The starting design is an 89-residue minibinder set against a phage protein from Acinetobacter baumannii. Every structure and every effect on binding described here is computed, and nothing has been measured.

Target sequence: MNLLPLAKLLQTKQVGITGQTIFVNMIPISAPKGVLLRNDLPGTEIDYELPGYFKTGFVVIVRDTSFDLAEQRMQRVSEVLTLNDTTVGDFHFNYCRPKTRPNAYPMSAGNLIELAAEYSVCGYEIKGE

Starting design: SFKERRMLRKMREALKKYGLDPKDFEPYFEKFEKAFEKDPQAIMKVFMEFRPDVQKAIAEMPGLSEKEKQQKVADLNFDLYQALQEYLQ

A model of the two together, with the target as the first chain:
């Protein structure tokens, strides 16, 4: 699914800034902290009777310099990305919510803490203006 | 390629939209052109170098409050990042 609307929402709610501390699908190796929204395999199913409909999962990975800061960042993400019957830009979300509790992700080089949580999402692209 | 030219065109358009001259950033566009021949992390590295200079250019704009500058930086960063993400997909 297109994760940019959710990244924009995080920015609007002051969780971070896209391209600086909020990333989609790829995070720069050198980024010291932030949020990564990543699509899972196998990808989004297409429903030809409901064009623009999506029902899928994605992963949120947060990075920070300590476990407490990473947990705080993940909590802020969950507060913003827990959606029910909510319109964000050109998309309507029937729901978006954590599927799992945050788990420690294997640390990358550089003494950074990473937490990951799976999210379930369902919605559709709003057609027509 | 077409995708590469499209990404750079969209970034130049975003700079203009927020009152910046794309010519002031031409060294970064040359770096992007070289990075296209390497890998996606090389492209991201150029972006991470480019972004602070864009932010500085906004910070130096006259006639804007700090809140207005912060909003303009956020909006421009999103437009630039969107152009990058469309290329990487």
């Amino acid at each position: 699914m297109n994760l940019l609307p959710l990244a924009k929402l995080l920015q609007t709610k002051q969780v971070g800034i896209t391209g600086q501390t909020i990333f989609v699908n790829m995070i720069p190796i050198s980024a010291p902290k932030g949020v990564l929204l990543r699509n899972d395999l196998p990808g989004t199913e297409i429903d030809y009777e409901l064009p623009g409909y999506f029902k899928t999962g994605f992963v949120v990975i947060v990075r920070d310099t300590s476990f407490d800061l990473a947990e705080q960042r993940m909590q802020r993400v969950s507060e913003v990305l827990t959606l029910n019957d909510t319109t964000v830009g050109d998309f309507h979300f029937n729901y978006c919510r954590p599927k799992t509790r945050p788990n420690a992700y294997p640390m990358s080089a550089g003494n950074l803490i990473e937490l990951a949580a799976e999210y379930s999402v369902c919605g559709y692209e709003i057609k027509g203006e | 390629s077409f995708k590469e030219r499209r990404m750079l065109r969209k970034m130049r358009e975003a700079l203009k939209k927020y009152g910046l001259d794309p010519k002031d950033f031409e060294p970064y566009f040359e770096k992007f052109e070289k990075a296209f021949e390497k890998d996606p992390q090389a492209i991201m590295k150029v972006f991470m170098e480019f972004r602070p200079d864009v932010q500085k250019a906004i910070a130096e704009m006259p006639g804007l409050s700090e809140k207005e500058k912060q909003q303009k930086v956020a909006d421009l960063n999103f437009d630039l990042y969107q152009a990058l993400q469309e290329y990487l997909q």

The binder meets the target with its third and fourth helices. On helix 3, Pro40, Gln41, Met44 and Met48 lie along the target's strand residue Phe23 and its loop from Met26 to Ile29, while Phe47 and Arg51 meet the target's Gly19 and Gln20. On helix 4, Ala74, Asn77, Phe78, Tyr81 and Gln85 face the target's helical Leu4, Lys8 and Gln11, its loop from Ile17 to Gly19, and strand residues Phe23 and Val24. All mutations are in the binder, and each design is built on and compared with the best so far, the incumbent.

What happens on changing methionine 44 to leucine and arginine 51 to threonine? Predicted binding is improved, and this design becomes the incumbent. Leu44 stays against the target's Met26 and Pro28 but gives up Phe23. Where Arg51 leaned on the target's Gln20, the short Thr51 hydrogen-bonds to it. Either that bond or the less flexible leucine could account for the gain.

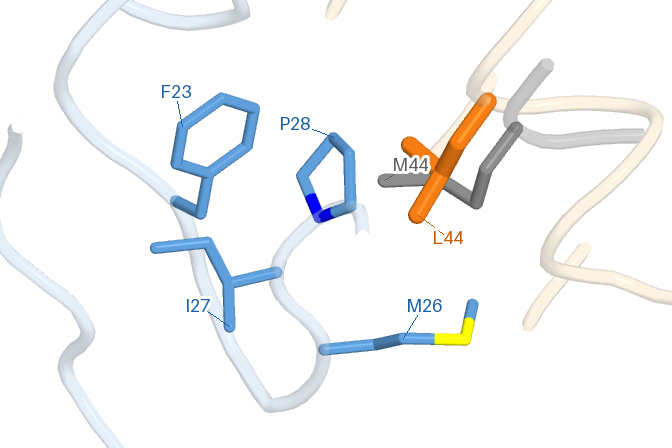
Methionine 44 to leucine near the target's Phe23, Met26 and Pro28, with the old side chain gray, the new one orange and target residues blue. In every panel, a dashed line is a polar contact in that particular model; a bond that most other predictions lack is treated as absent in the text.

How does the design fare with leucine 44 to glutamine and proline 52 to valine? Predicted binding is reduced, so the incumbent stands. Gln44 keeps the leucine's partners and adds a hydrogen bond to the target's Met26 backbone, while Val52, like the proline, only grazes Gln20. A polar amide may suit this greasy patch poorly, even with a bond to make.

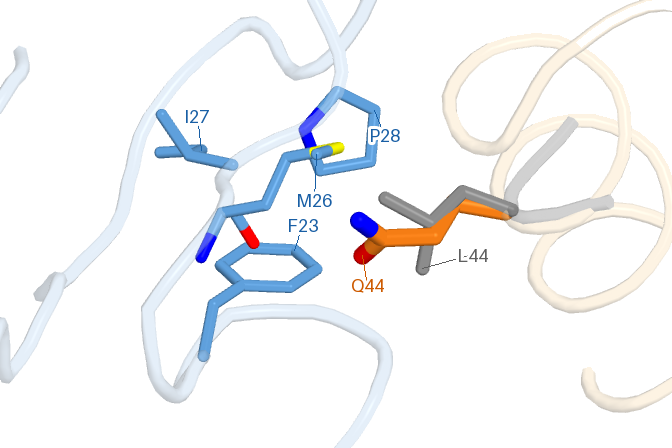
Leucine 44 to glutamine beside the target's Phe23, Met26, Ile27 and Pro28.

What comes of threonine 51 to glycine with alanine 74 to glutamate? The pair improves predicted binding and is carried forward. Gly51 loses the hydrogen bond to the target's Gln20, and Glu74 keeps alanine's backbone bond to the target's Gln11. The binder's Gln41 and Leu88 also slip off Met26. These contacts do not explain the gain, but the threonine's bond is evidently dispensable.

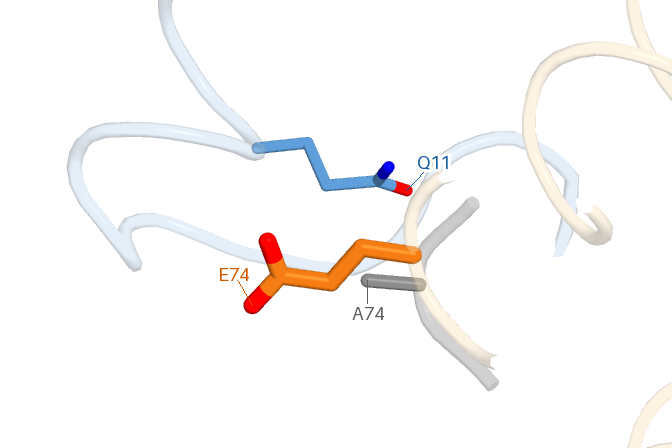
Alanine 74 to glutamate next to the target's Gln11.

What if the mutations are glutamine 41 to isoleucine and tyrosine 81 to serine? Predicted binding is greatly reduced, and both are discarded. The binder has no reliable placement. In the incumbent, Gln41 bonds to the target's Ile27 and Ile29 backbone, and Tyr81 lies against Leu4, Thr18, Gly19 and Phe23 while bonding to the Val24 backbone. Isoleucine's side chain cannot hydrogen-bond and serine cannot fill a ring's space, so either could be responsible.

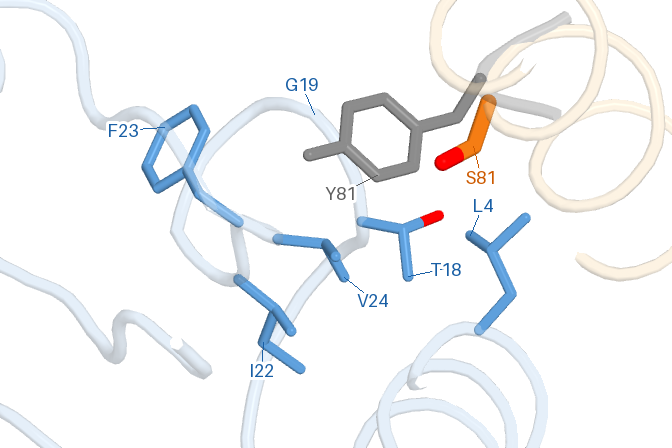
Tyrosine 81 to serine, laid onto the earlier pose, with the target's Leu4, Thr18, Gly19, Phe23 and Val24.

Where do glycine 51 to isoleucine and glutamine 55 to alanine lead? They reduce predicted binding and are dropped. Ile51 presses on the target's Gln20, which glycine hardly reached, and Ala55 loses glutamine's faint contact with Ile17 and Gln20. Position 51 may prefer little bulk, consistent with the earlier steps from arginine to glycine, though the alanine could also be costly.

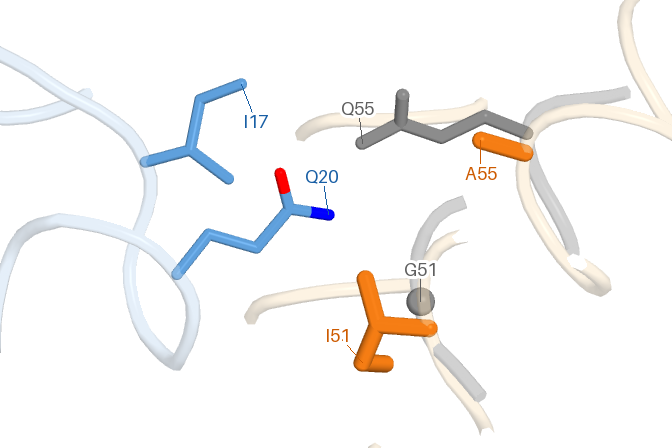
Glycine 51 to isoleucine and glutamine 55 to alanine near the target's Ile17 and Gln20.

What is the effect of phenylalanine 47 to tyrosine and glutamate 74 to methionine? Predicted binding is essentially unchanged, and the incumbent stays. Tyr47 covers the target's Gly19 as phenylalanine did. Met74 keeps the backbone bond to the target's Gln11 and now rests against that residue, while the binder's Gln55 gains a bond to Gln20. Unless opposing effects cancel, position 47 accepts a hydroxyl and position 74 needs no charge.

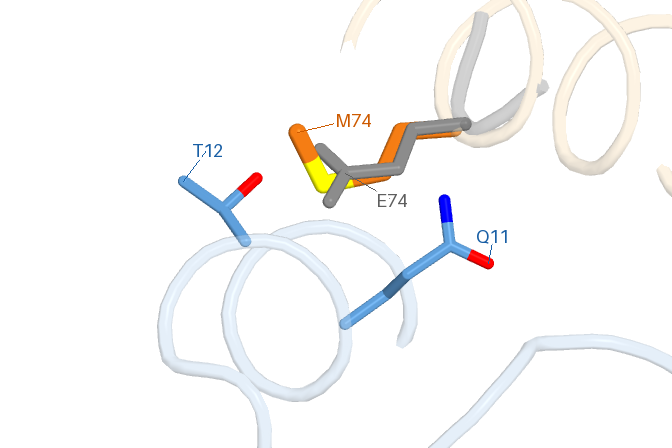
Glutamate 74 to methionine beside the target's Gln11 and Thr12.

What follows from methionine 48 to isoleucine and phenylalanine 78 to isoleucine? Predicted binding is sharply reduced, and neither is kept. Ile48 holds the target's Phe23 and Pro28 but falls short of Ala31. Ile78 keeps Lys8 and trades Leu4 for Thr18. The binder's Gln85 also leaves Leu4, while Gln82 takes it up and Tyr81 gains Val24. Short, branched side chains may lack the reach these sites need.

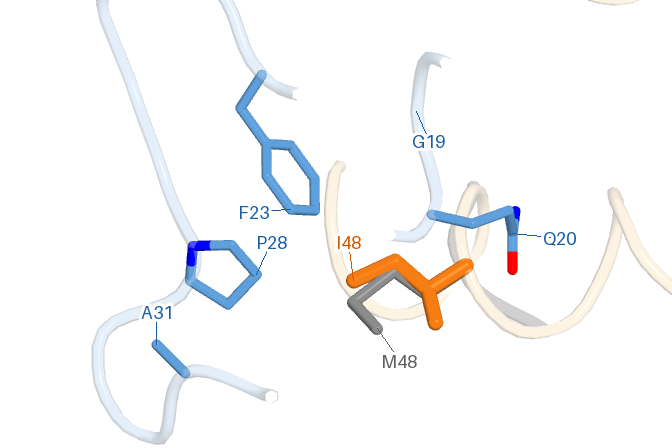
Methionine 48 to isoleucine among the target's Phe23, Pro28 and Ala31.

How about glutamine 41 to aspartate with methionine 48 to arginine? These leave predicted binding about the same and are not adopted. Asp41 retains the target's Pro28 and Ile29, including the Ile29 backbone bond, but loses the bond to Ile27. Arg48 stays on Phe23 and exchanges Pro28 and Ala31 for Pro32, and the binder's Leu44 picks up Ile27. Arginine's long aliphatic stem plausibly stands in for methionine.

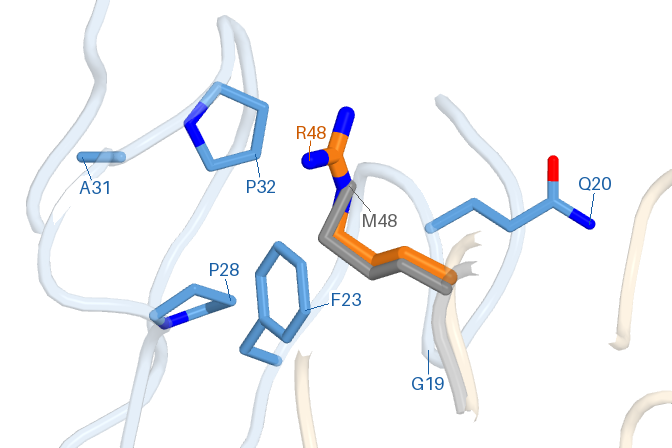
Methionine 48 to arginine near the target's Phe23, Pro28, Ala31 and Pro32.

What do phenylalanine 78 to histidine and tyrosine 81 to valine do? They greatly reduce predicted binding, leaving the incumbent in place. No dependable binding arrangement emerges. Histidine is smaller and more polar than the ring that lay on the target's Leu4 and Lys8, and valine has neither tyrosine's breadth nor a hydroxyl to offer the Val24 backbone. Their separate costs are unknown.

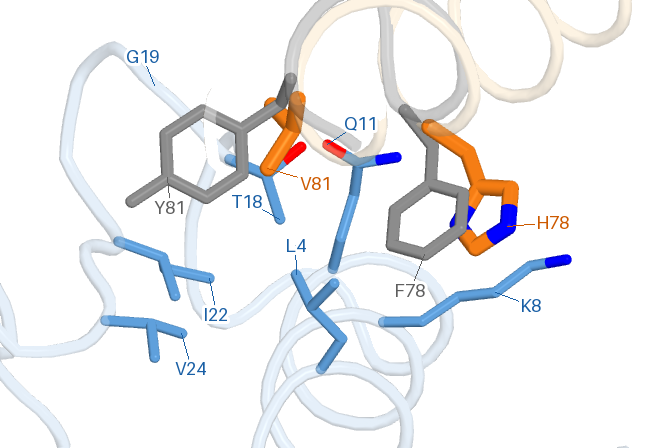
Tyrosine 81 to valine and phenylalanine 78 to histidine, laid onto the earlier pose, with the target's Leu4, Lys8, Thr18 and Val24.

What results from phenylalanine 47 to leucine and glutamine 55 to tyrosine? Predicted binding is much reduced, and the pair is set aside. The binder settles in a different pose. Leu47 meets the target's Pro106 instead of Gly19, and Tyr55 lies on Ile29, Met107, Ser108 and Ala109, where glutamine had only brushed Ile17 and Gln20. Losing a flat ring over glycine may loosen the original fit, or the new tyrosine may favor another surface.

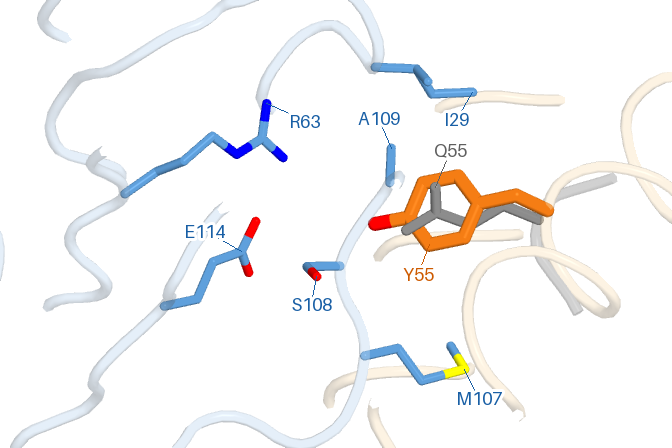
Glutamine 55 to tyrosine, with the old binder laid onto the new pose, near the target's Ile29, Met107, Ser108 and Ala109.

How do proline 40 to isoleucine and phenylalanine 78 to tryptophan compare? With these, predicted binding is reduced, so the incumbent remains. Ile40 touches the target's Met26 as proline did, and Trp78 adds Thr18 to Leu4 and Lys8. The contacts show no clear cause. The larger ring may fit awkwardly, or proline may help shape the start of helix 3.

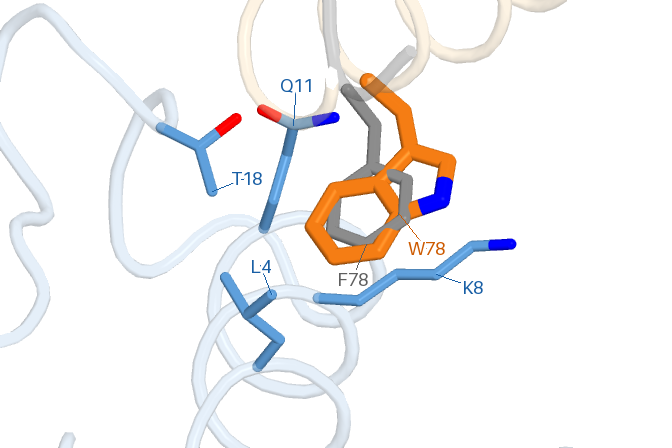
Phenylalanine 78 to tryptophan among the target's Leu4, Lys8, Gln11 and Thr18.

What happens with phenylalanine 47 to lysine and glutamine 85 to serine? The outcome is reduced predicted binding, and neither carries forward. Lys47 only skims the target's Thr18, Gly19 and Gln20, while Ser85 still contacts Leu4. Glycine leaves its backbone exposed, and a flat ring probably covers it better than a flexible, charged chain, as the tolerance of tyrosine also suggests.

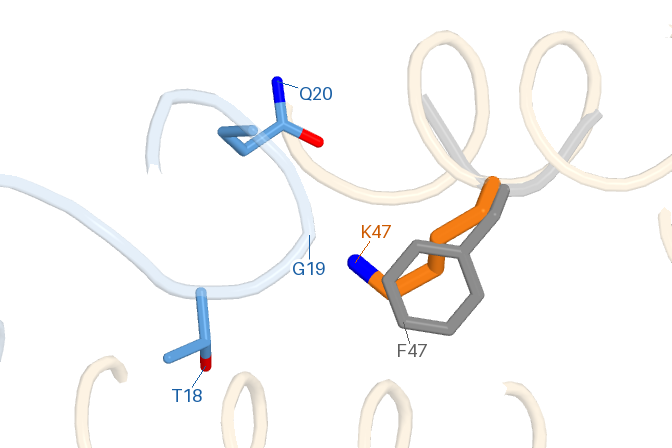
Phenylalanine 47 to lysine beside the target's Thr18, Gly19 and Gln20.

What about proline 52 to lysine and asparagine 77 to serine? Predicted binding is improved, making this the new incumbent. Lys52 stays at the fringe of the target's Gln20. Asn77 had touched Ile17 and bonded to Thr18's backbone and side chain, whereas Ser77 only brushes these residues and Gln11. Meanwhile the binder's Met48 gains a backbone bond to Gln20, and Tyr81 gains contact with Val24. The smaller serine may let its neighbors settle closer, or removing proline may relax helix 3.

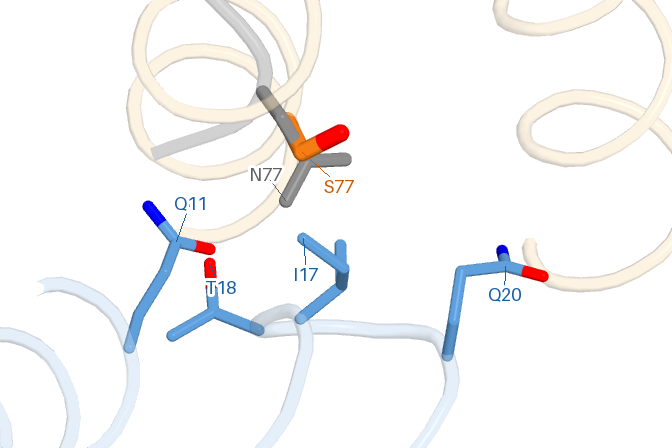
Asparagine 77 to serine near the target's Gln11, Ile17, Thr18 and Gln20.

What do glutamine 41 to glutamate and phenylalanine 78 to tyrosine bring? Predicted binding is reduced, and both are left behind. Glu41 keeps the target's Pro28 and the Ile29 backbone bond but loses Met26 and the Ile27 bond. Tyr78 holds Leu4 and Lys8 but not Thr18, and the binder's Gln85 gains a bond to Val24's backbone. Since the aspartate design lost the same Ile27 bond without evident harm, the added hydroxyl or glutamate's greater length may matter more.

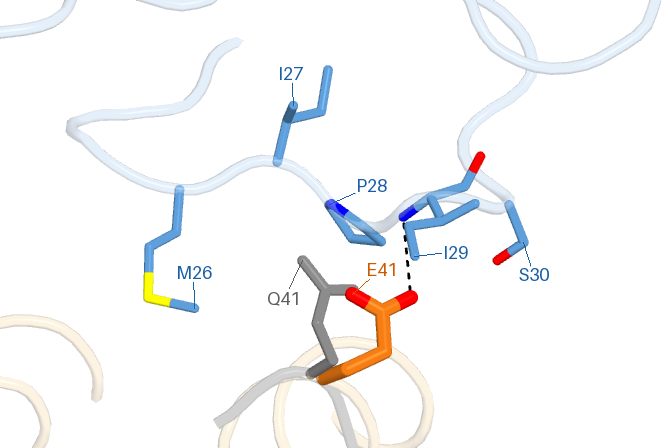
Glutamine 41 to glutamate along the target's loop from Met26 to Ser30.

Where do valine 73 to leucine and phenylalanine 78 to isoleucine leave the design? Its predicted binding is greatly reduced, so the incumbent holds. Leu73, like valine, stays marginal near the target's Ile17. Ile78 keeps Lys8 and Thr18 but again misses Leu4, and Gln82 again replaces Gln85 there. The binder's Glu74 trades its bonds to Gln11 and Gln14 for one to Thr12. A repeated large loss with a different companion points to Ile78 as the likely cause.

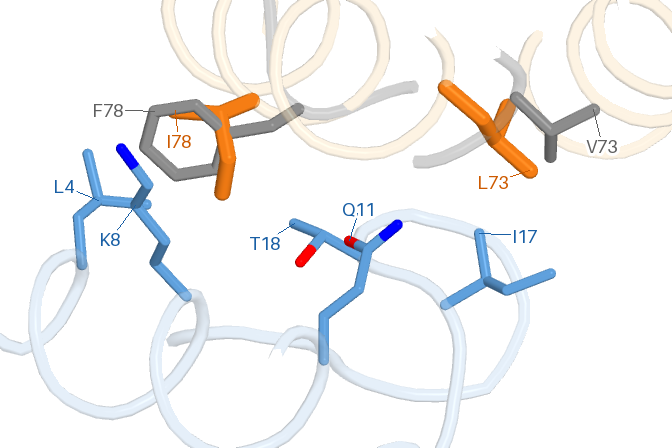
Phenylalanine 78 to isoleucine and valine 73 to leucine near the target's Leu4, Lys8, Ile17 and Thr18.

What is the result of phenylalanine 78 to leucine and tyrosine 81 to histidine? Predicted binding is severely reduced, and the mutations are not retained. The binder finds no trustworthy position. Leucine keeps the hydrophobicity and histidine keeps a ring, but together they apparently cannot replace the larger aromatics across the target's Leu4, Lys8, Thr18, Gly19, Phe23 and Val24.

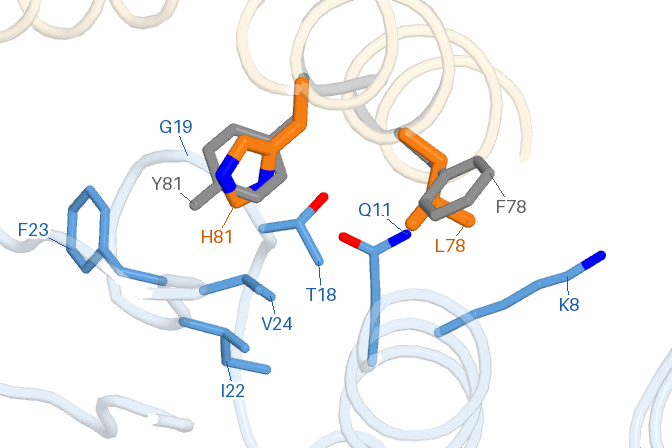
Tyrosine 81 to histidine and phenylalanine 78 to leucine, laid onto the earlier pose, with the target's Lys8, Thr18, Phe23 and Val24.

The best design overall carries Leu44, Gly51, Lys52, Glu74 and Ser77. Its predicted binding is greatly improved over the start, and its interface is modelled with confidence.

Final design: SFKERRMLRKMREALKKYGLDPKDFEPYFEKFEKAFEKDPQAILKVFMEFGKDVQKAIAEMPGLSEKEKQQKVEDLSFDLYQALQEYLQ

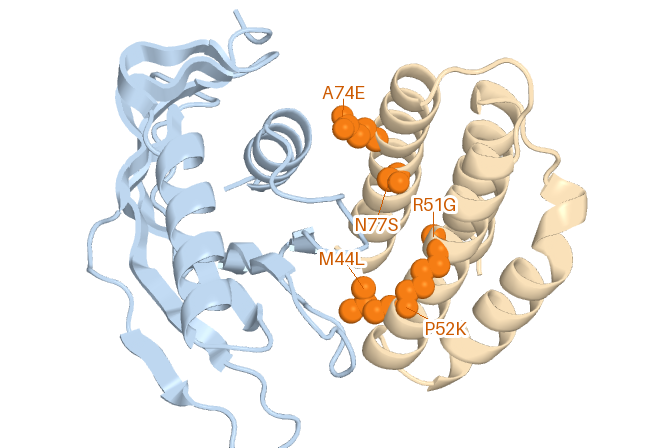
The final complex, with the target pale blue, the binder pale orange and side chains that differ from the start as orange spheres.

The predictions favor an aromatic core on the binder: Phe78 against the target's Leu4, Lys8 and Thr18, Tyr81 spanning Leu4 to Phe23 and bonding to the Val24 backbone, and phenylalanine or tyrosine at 47 over Gly19. Along the target's loop from Met26 to Ala31, they favor Pro40, a hydrogen-bonding side chain such as glutamine at 41, hydrophobic Leu44, and a long side chain at 48. At the edges, small residues at 51 and 77 and lysine at 52 accompany gains, while position 74 bonds to the target's Gln11 through its backbone and accepts varied side chains.

The predictions argue against replacing Phe78 or Tyr81, removing the ring at 47, and placing glutamine at 44 or isoleucine at 51. Because the mutations come in pairs, each preference is an inference, and an added contact or hydrogen bond alone is a poor guide to improved predicted binding.